A binder for this site has to cover greasy side chains without stranding the polar ones around them. The target is a DUF2935 domain-containing protein from Petroclostridium, and its helices present phenylalanine, valine and leucine side chains next to histidines, glutamates and lysines. All structures and binding effects here are model predictions, so experiments could show something different.

Target sequence: MFCYTMLTDIGCALRELDMWTEISKEHPVFIKNVAKLSNIDLPKELIEKLDMINRHFESLHQAVKELMRQQQYGGMGWITYPPMMQVRNLVETFLQYDMNFINVLKQVQNYGKENKVWQTLIEHIMQEQEYMYRLFVTLKNQMNVMR

Starting design, an 80-residue minibinder: MENRKEKNKIYRRLIFFLIDLVNELREKGLSEAADKFYEEDGEQFKKDTKEAAEKGDEEKILTLLKDILEKFQEILDESR

Here is the predicted structure of the unmutated complex.
């Protein structure tokens, strides 16, 4: 449905951003809840980093939603499709936030090493964030060649 | 706090997690086991997580996660 293997229009990049910012903002909350219920004592500094990541992706998700809303109401002198530069800036921001999140996940992985359930959960979340990173690098590169 | 959007986000995240586990089995060449895992354990997991998320039952959600991951690990262990 979305961009799949190539950028077909800038709207597919917005749909990818909408989906993946929503998922990414929820991961820090899920991690904290599971750690608490599993009696895994994450240090306060790591909890604060997870809270910051949640806020970063929440803010980015809202920016994506606003640009999509403008797309829906365009056509009478409004933008009928989003400016490439605005979408590219959102993708670059996502990549910055995602790289930071992946680094935080590596630190989170150092806790609860004997808890297989916890370790598997963190590994799968990290794999999802790594997939997102590669996806948006690909989309950014495709935007660069489209003009 | 427990509005419809929050319940839907929890349920959706758990379904994505289930799909990740199924896809890992397929990537490891265990496609028949992946299909059986989804049909026997995955469908029940979806039903139970939907109910737990609607009730806001976080302890039940954790139990369901532990159970589905234990089944997943059993399949991997048997493949060795």
């Amino acid at each position: 449905m979305f961009c799949y293997t190539m950028l077909t229009d800038i709207g597919c990049a917005l749909r990818e951003l909408d989906m993946w910012t929503e998922i990414s903002k929820e991961h820090p909350v899920f991690i904290k809840n599971v750690a608490k219920l599993s009696n895994i004592d994450l240090p306060k500094e790591l909890i604060e980093k997870l809270d910051m990541i949640n806020r970063h992706f929440e803010s980015l998700h809202q920016a994506v939603k606003e640009l999509m809303r403008q797309q829906q109401y365009g056509g009478m002198g409004w933008i009928t499709y989003p400016p490439m530069m605005q979408v590219r800036n959102l993708v670059e921001t996502f990549l910055q936030y995602d790289m930071n999140f992946i680094n935080v996940l590596k630190q989170v992985q150092n806790y609860g090493k004997e808890n297989k359930v916890w370790q598997t959960l963190i590994e799968h979340i990290m794999q999802e964030q790594e997939y997102m990173y590669r996806l948006f690098v690909t989309l950014k590169n495709q935007m660069n060649v489209m003009r | 706090m427990e509005n419809r959007k929050e319940k839907n986000k929890i349920y959706r995240r758990l379904i994505f997690f289930l799909i990740d586990l199924v896809n890992e089995l397929r990537e490891k060449g265990l496609s028949e086991a992946a299909d059986k895992f989804y049909e026997e354990d995955g469908e029940q997991f979806k039903k139970d997580t939907k109910e737990a998320a609607e009730k806001g039952d976080e302890e039940k959600i954790l139990t369901l996660l532990k159970d589905i991951l234990e089944k997943f690990q059993e399949i991997l262990d048997e493949s060795r």

The starting design, which is the current lead at the outset, meets the target through its first and third helices.

Trial 1 puts glutamate in place of Arg13 and lysine in place of Leu69. Should both changes be made, predicted recognition of the target will deteriorate. In the current lead, Arg13 hydrogen-bonds to target His27, rests on Phe30 and forms a salt bridge with Glu128, while binder Leu69 covers target Val117 and Thr120. The variant cannot be placed reliably. Either the charge reversal or the new charge on a largely nonpolar patch could be responsible, and neither is kept.

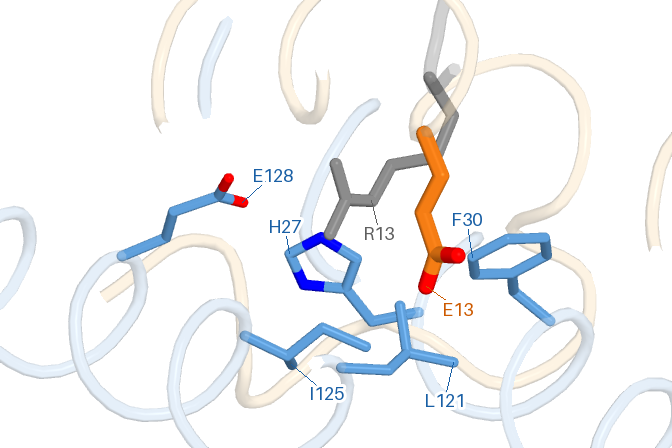
Glutamate in place of Arg13, overlaid on the earlier pose near target His27, Phe30 and Glu128, with the old side chain gray, the new one orange and target residues blue. Here and below, any dashes link polar atoms that lie close in one sampled model; the text goes by what most predictions agree on, which may be fewer bonds.

Trial 2 puts alanine in place of Leu62. In our computational screen, this change is predicted to strengthen binding. The leucine lies against target Leu37, whereas the alanine meets Asn33. Binder Arg13 also gains target Ile23, and binder Leu69 gains target Leu121, although salt bridges to target Glu22 and Glu26 disappear. The smaller side chain may let the helices settle more snugly. This becomes the current lead.

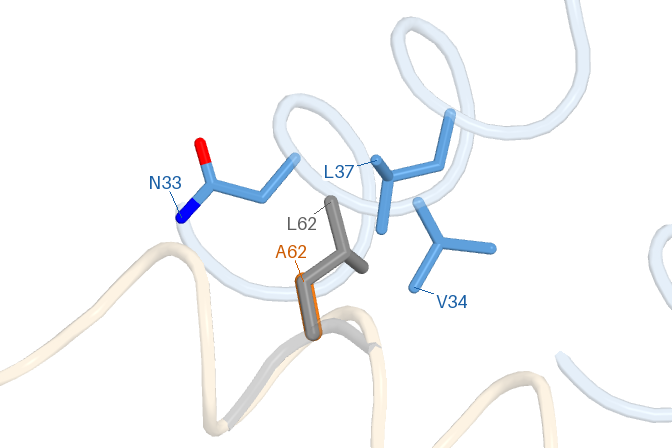
Alanine in place of Leu62 near target Asn33, Val34 and Leu37, with the old binder overlaid on the new pose.

Trial 3 puts glutamine in place of both Lys9 and Arg13. What this pair does, basically, is reduce predicted binding sharply. Lys9 had lain against target Glu22, and Arg13 had engaged target Ile23, His27, Phe30 and Glu128. The variant has no dependable pose. Removing two positive charges opposite an acidic surface may be the cause, but their effects cannot be separated here. The current lead stays.

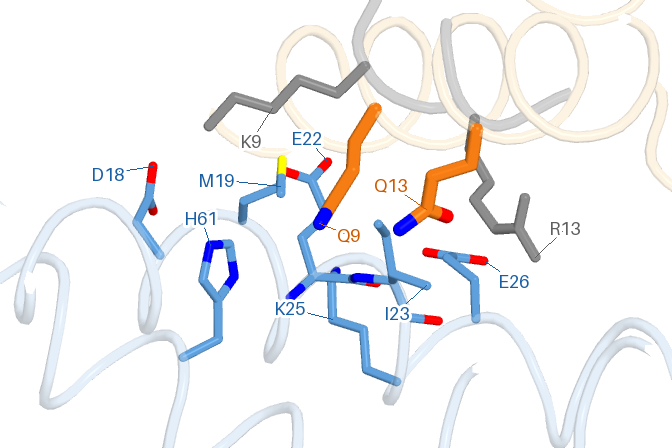
Glutamines in place of Lys9 and Arg13, overlaid on the earlier pose near target Glu22, Ile23 and Glu26.

Trial 4 puts glutamine in place of Glu24. Should it be made, recognition is expected to deteriorate. The glutamate hydrogen-bonds to target His124, while the glutamine finds no lasting partner. Binder Leu21 also leaves that histidine, and binder Phe17 leaves target Leu121. A carboxylate is the stronger hydrogen-bond acceptor and may secure this end of the helix, so Glu24 is retained.

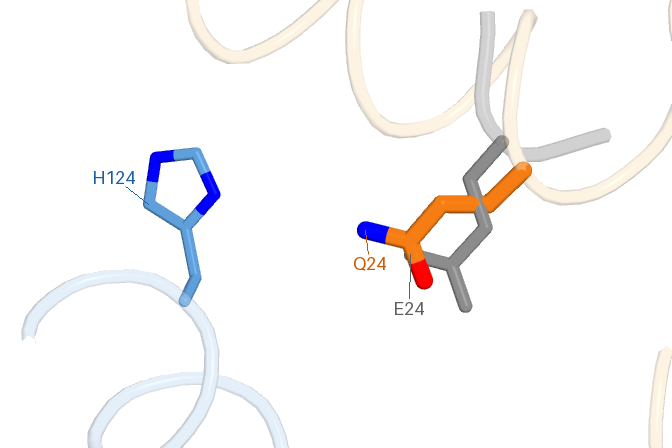
Glutamine in place of Glu24, beside target His124.

Trial 5 puts tyrosine in place of Lys66 and proline in place of Glu70. The screen predicts much weaker binding. Lys66 had touched target Leu37 and Ser38, and Glu70 target Val117, but the variant's placement is uncertain. Proline lacks the backbone hydrogen that a helix needs, making it a natural suspect, though the bulky tyrosine may also contribute. Both are dropped.

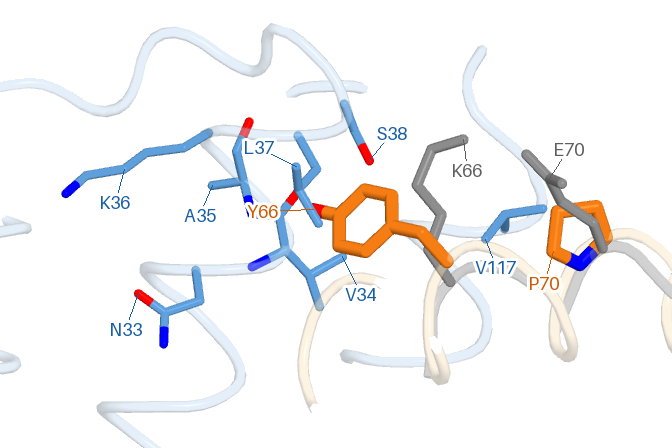
Tyrosine in place of Lys66 and proline in place of Glu70, overlaid on the earlier pose near target Leu37, Ser38 and Val117.

Trial 6 puts tyrosine in place of Phe17. What the added hydroxyl does is reduce predicted binding. The phenylalanine sits against target Leu121 and His124, while the tyrosine instead touches Phe30 and hydrogen-bonds to His27. Binder Arg13 loses its packing on that histidine and its salt bridge to target Glu128. The new hydrogen bond apparently does not repay the rearrangement, and Phe17 stays.

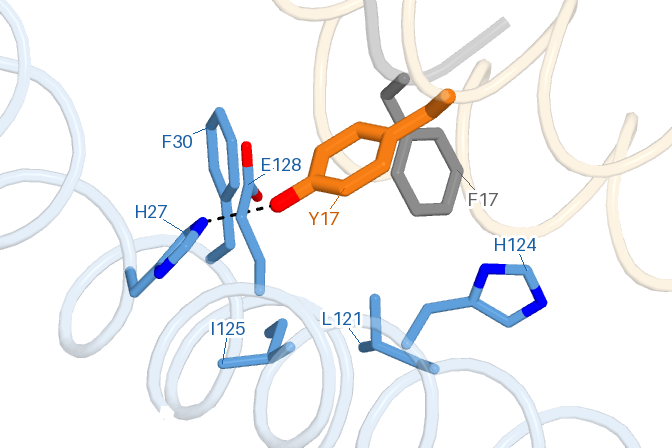
Tyrosine in place of Phe17, among target His27, Phe30, Leu121 and His124.

Trial 7 puts arginine in place of Lys9. Should it be made, predicted recognition will continue essentially unaltered. The side chain trades contact with target Glu22 for a salt bridge to Asp18, while binder Arg13, Phe17 and Leu21 each lose some packing. Gains and losses may cancel, and the current lead keeps lysine.

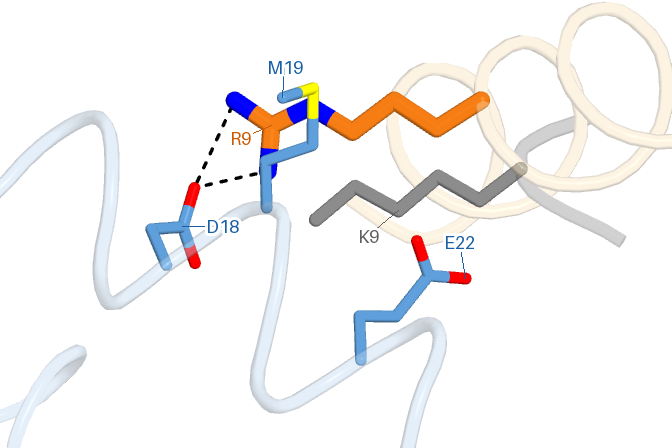
Arginine in place of Lys9, near target Asp18, Met19 and Glu22.

Trial 8 puts isoleucine in place of Leu65 and valine in place of Gln73. In the screen, the pair is predicted to strengthen binding. Ile65 keeps the leucine's contact with target Phe30 and adds Val34, which binder Ala62 now reaches too. Val73 gives up the glutamine's hydrogen bond to target Thr120, stays against Lys116 and adds Val117. Better nonpolar coverage is a plausible reason, though neither change can be credited alone. Both enter the current lead.

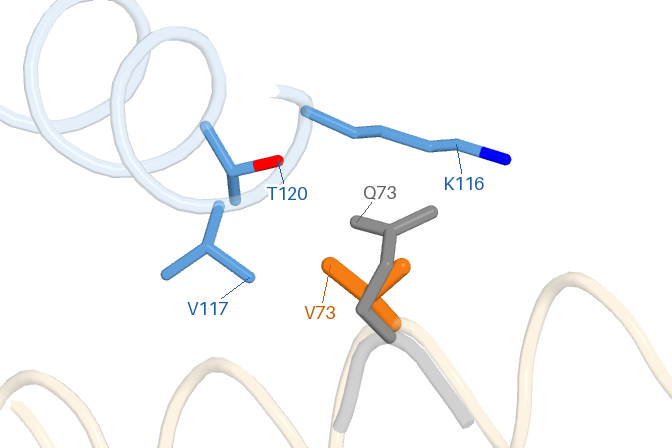
Valine in place of Gln73, near target Lys116, Val117 and Thr120.

Trial 9 puts isoleucine in place of Lys66. What this does, basically, is boost predicted binding. The lysine touches only target Leu37, whereas the isoleucine spans Val34 and Leu37, and binder Glu59 joins it on that leucine. A branched hydrocarbon probably suits these greasy neighbors better than a flexible, charged chain. The change is carried forward.

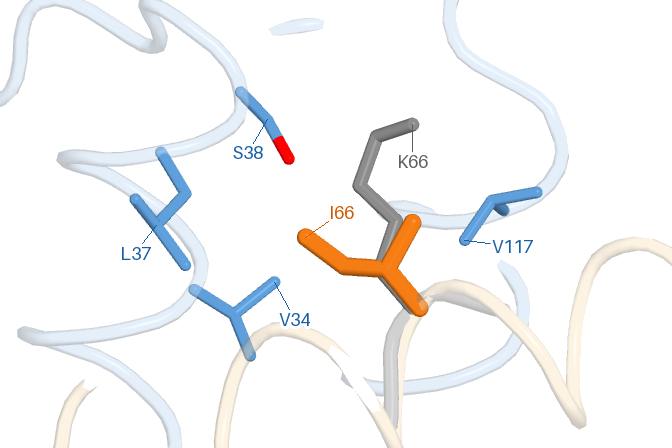
Isoleucine in place of Lys66, near target Val34, Leu37 and Ser38.

Trial 10 puts methionine in place of binder Ile65. Should it be made, recognition is predicted to deteriorate. Methionine keeps target Phe30 but loses Val34, as does binder Ala62. Leucine also missed that valine, which suggests that isoleucine's branch near the backbone supplies the useful shape. Ile65 remains.

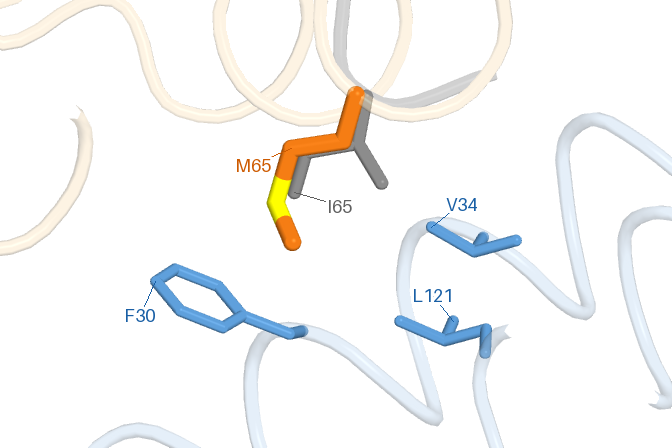
Methionine in place of binder Ile65, near target Phe30, Val34 and Leu121.

Trial 11 puts glutamate in place of Arg13 and asparagine in place of Leu69. The screen predicts a large loss of binding. Glu13 hydrogen-bonds to the backbone of target Ile23 and lies against Ile23 and the like-charged Glu26, giving up His27, Phe30 and Glu128. Asn69 retains only target Val117, losing Thr120 and Leu121. Charge repulsion and lost hydrophobic packing could both matter, and the current lead is unchanged.

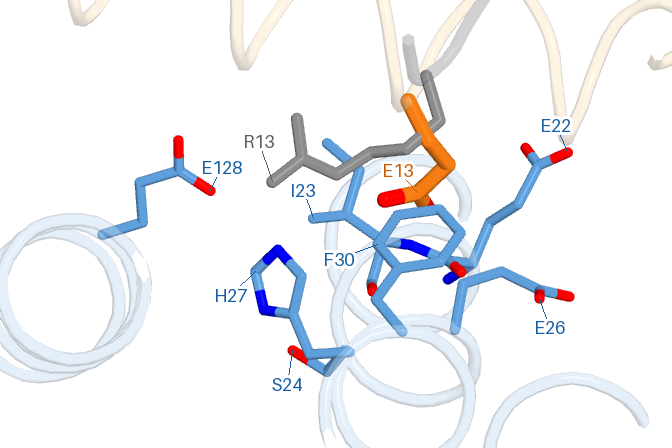
Glutamate in place of Arg13, near target Ile23, Glu26, His27 and Phe30.

Trial 12 again puts arginine in place of Lys9, now with the remodelled third helix. What it does is leave predicted binding about as it was. Both side chains form a salt bridge with target Glu22 and lie near the like-charged target Lys65. Arginine adds a hydrogen bond to target His61 without evident benefit. Either base seems to serve, and lysine stays.

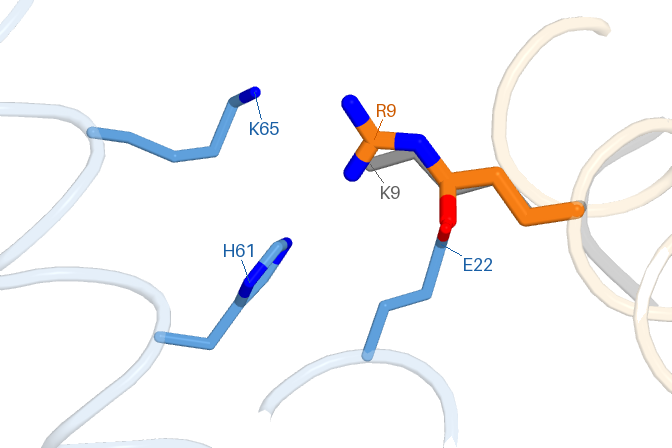
Arginine in place of Lys9, near target Glu22, His61 and Lys65.

Trial 13 puts lysine in place of Glu59. Should it be made, recognition is expected to stay much the same. Both residues lean on target Leu37, presumably through their carbon stems, so the sign of the charge seems to matter little. The change is not adopted.

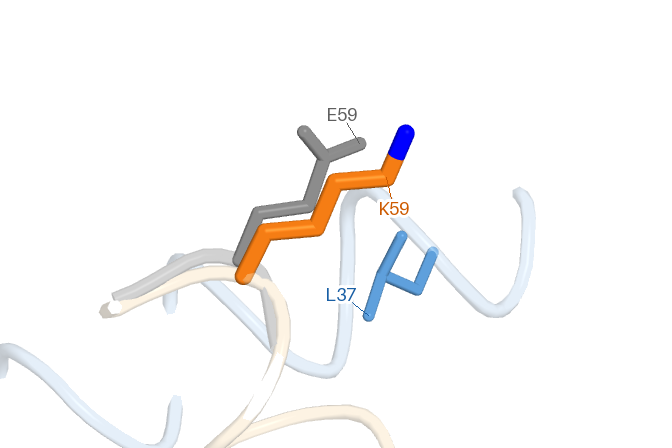
Lysine in place of Glu59, beside target Leu37.

Trial 14 puts glutamine in place of Arg13. In the screen, this is predicted to strengthen binding. The salt bridge to target Glu128 goes, but glutamine still touches Ile23 and Phe30, keeps a hydrogen bond to His27 and adds one to the Ile23 backbone. Binder Ile10 now meets target Glu26, and binder Ile61 meets target Phe30. A shorter, neutral amide, able both to donate and to accept hydrogen bonds, seems to fit better. This casts suspicion on the loss of Lys9 in trial 3, although the rest of that binder differed too. Gln13 joins the current lead.

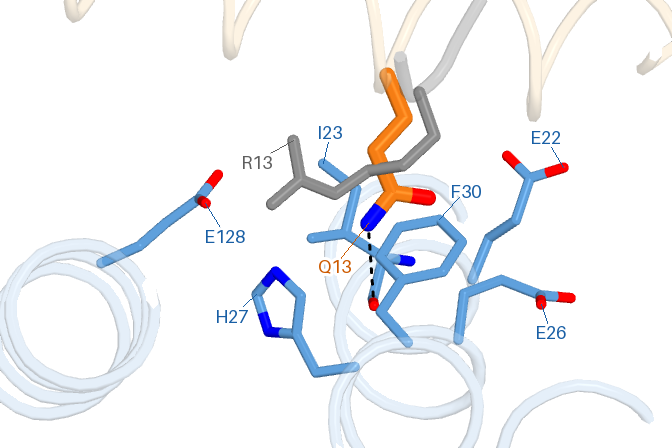
Glutamine in place of Arg13, near target Ile23, His27, Phe30 and Glu128.

Trial 15 puts phenylalanine in place of Leu69 and alanine in place of Val73. What the pair does is greatly reduce predicted binding. Phe69 keeps target Thr120 and Leu121 but trades Val117 for His124, and Ala73 loses the valine's hold on target Lys116 and Val117. Binder Gln13 also loses its hydrogen bond to the target backbone. The ring may be too large, the alanine too small, or both. Neither is kept.

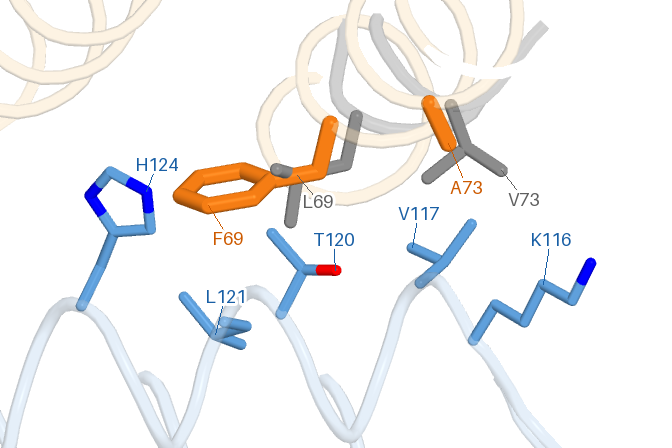
Phenylalanine in place of Leu69 and alanine in place of Val73, near target Lys116, Val117, Thr120, Leu121 and His124.

Trial 16 puts aspartate in place of Glu70. Should it be made, predicted recognition will remain about the same. The shorter acid only grazes target Val117, where the glutamate rests, so this contact probably contributes little. Glu70 is retained.

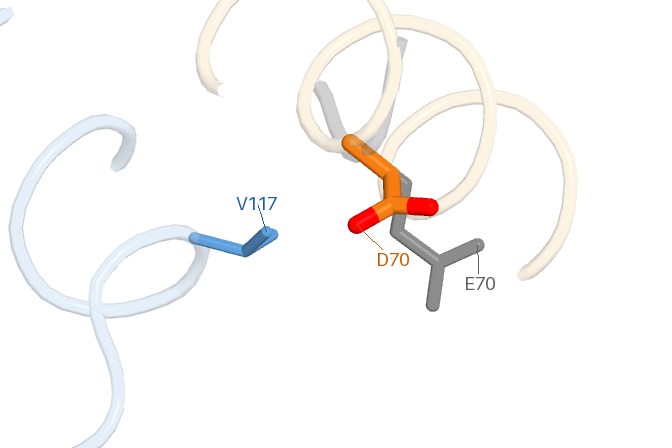
Aspartate in place of Glu70, beside target Val117.

The best design overall comes from trial 14 and differs from the start by Gln13, Ala62, Ile65, Ile66 and Val73. It is predicted to bind far better than the starting design, with a confidently modelled interface.

Final sequence: MENRKEKNKIYRQLIFFLIDLVNELREKGLSEAADKFYEEDGEQFKKDTKEAAEKGDEEKIATLIIDILEKFVEILDESR

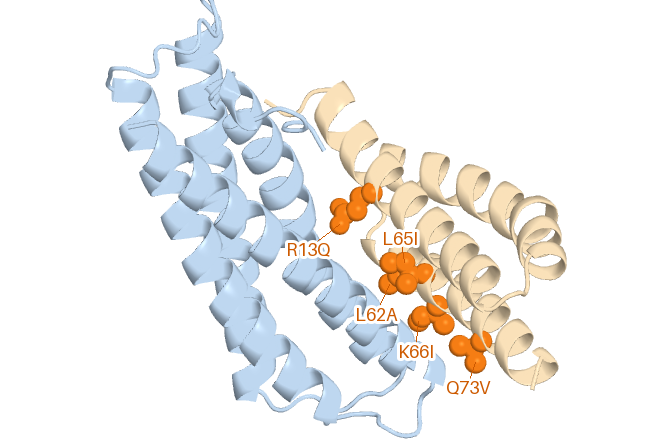
The final complex, with the target pale blue, the binder pale orange and side chains that differ from the start as orange spheres.

For this target, the predictions favor a close-fitting nonpolar face on the binder's third helix. A small residue at binder position 62 and isoleucines at 65 and 66 cover target Phe30, Asn33, Val34 and Leu37. Binder Leu69 and Val73 cover target Lys116, Val117, Thr120 and Leu121, though those two positions were only varied alongside others.

On the binder's first helix, the predictions favor glutamine at 13 for target His27 and the Ile23 backbone, phenylalanine at 17 for target Leu121 and His124, and glutamate at 24 to hydrogen-bond with His124. Lysine and arginine do equally well at binder position 9, facing target Asp18 and Glu22. Binder positions 59 and 70 tolerate a charge reversal and a shorter acid, respectively.

The predictions disfavor tyrosine at binder position 17, glutamine at 24, leucine at 62, methionine at 65 and lysine at 66. On the less certain evidence of paired changes, they also argue against an uncharged residue at 9, an acid at 13, a polar or aromatic residue at 69, alanine at 73 and proline within the third helix.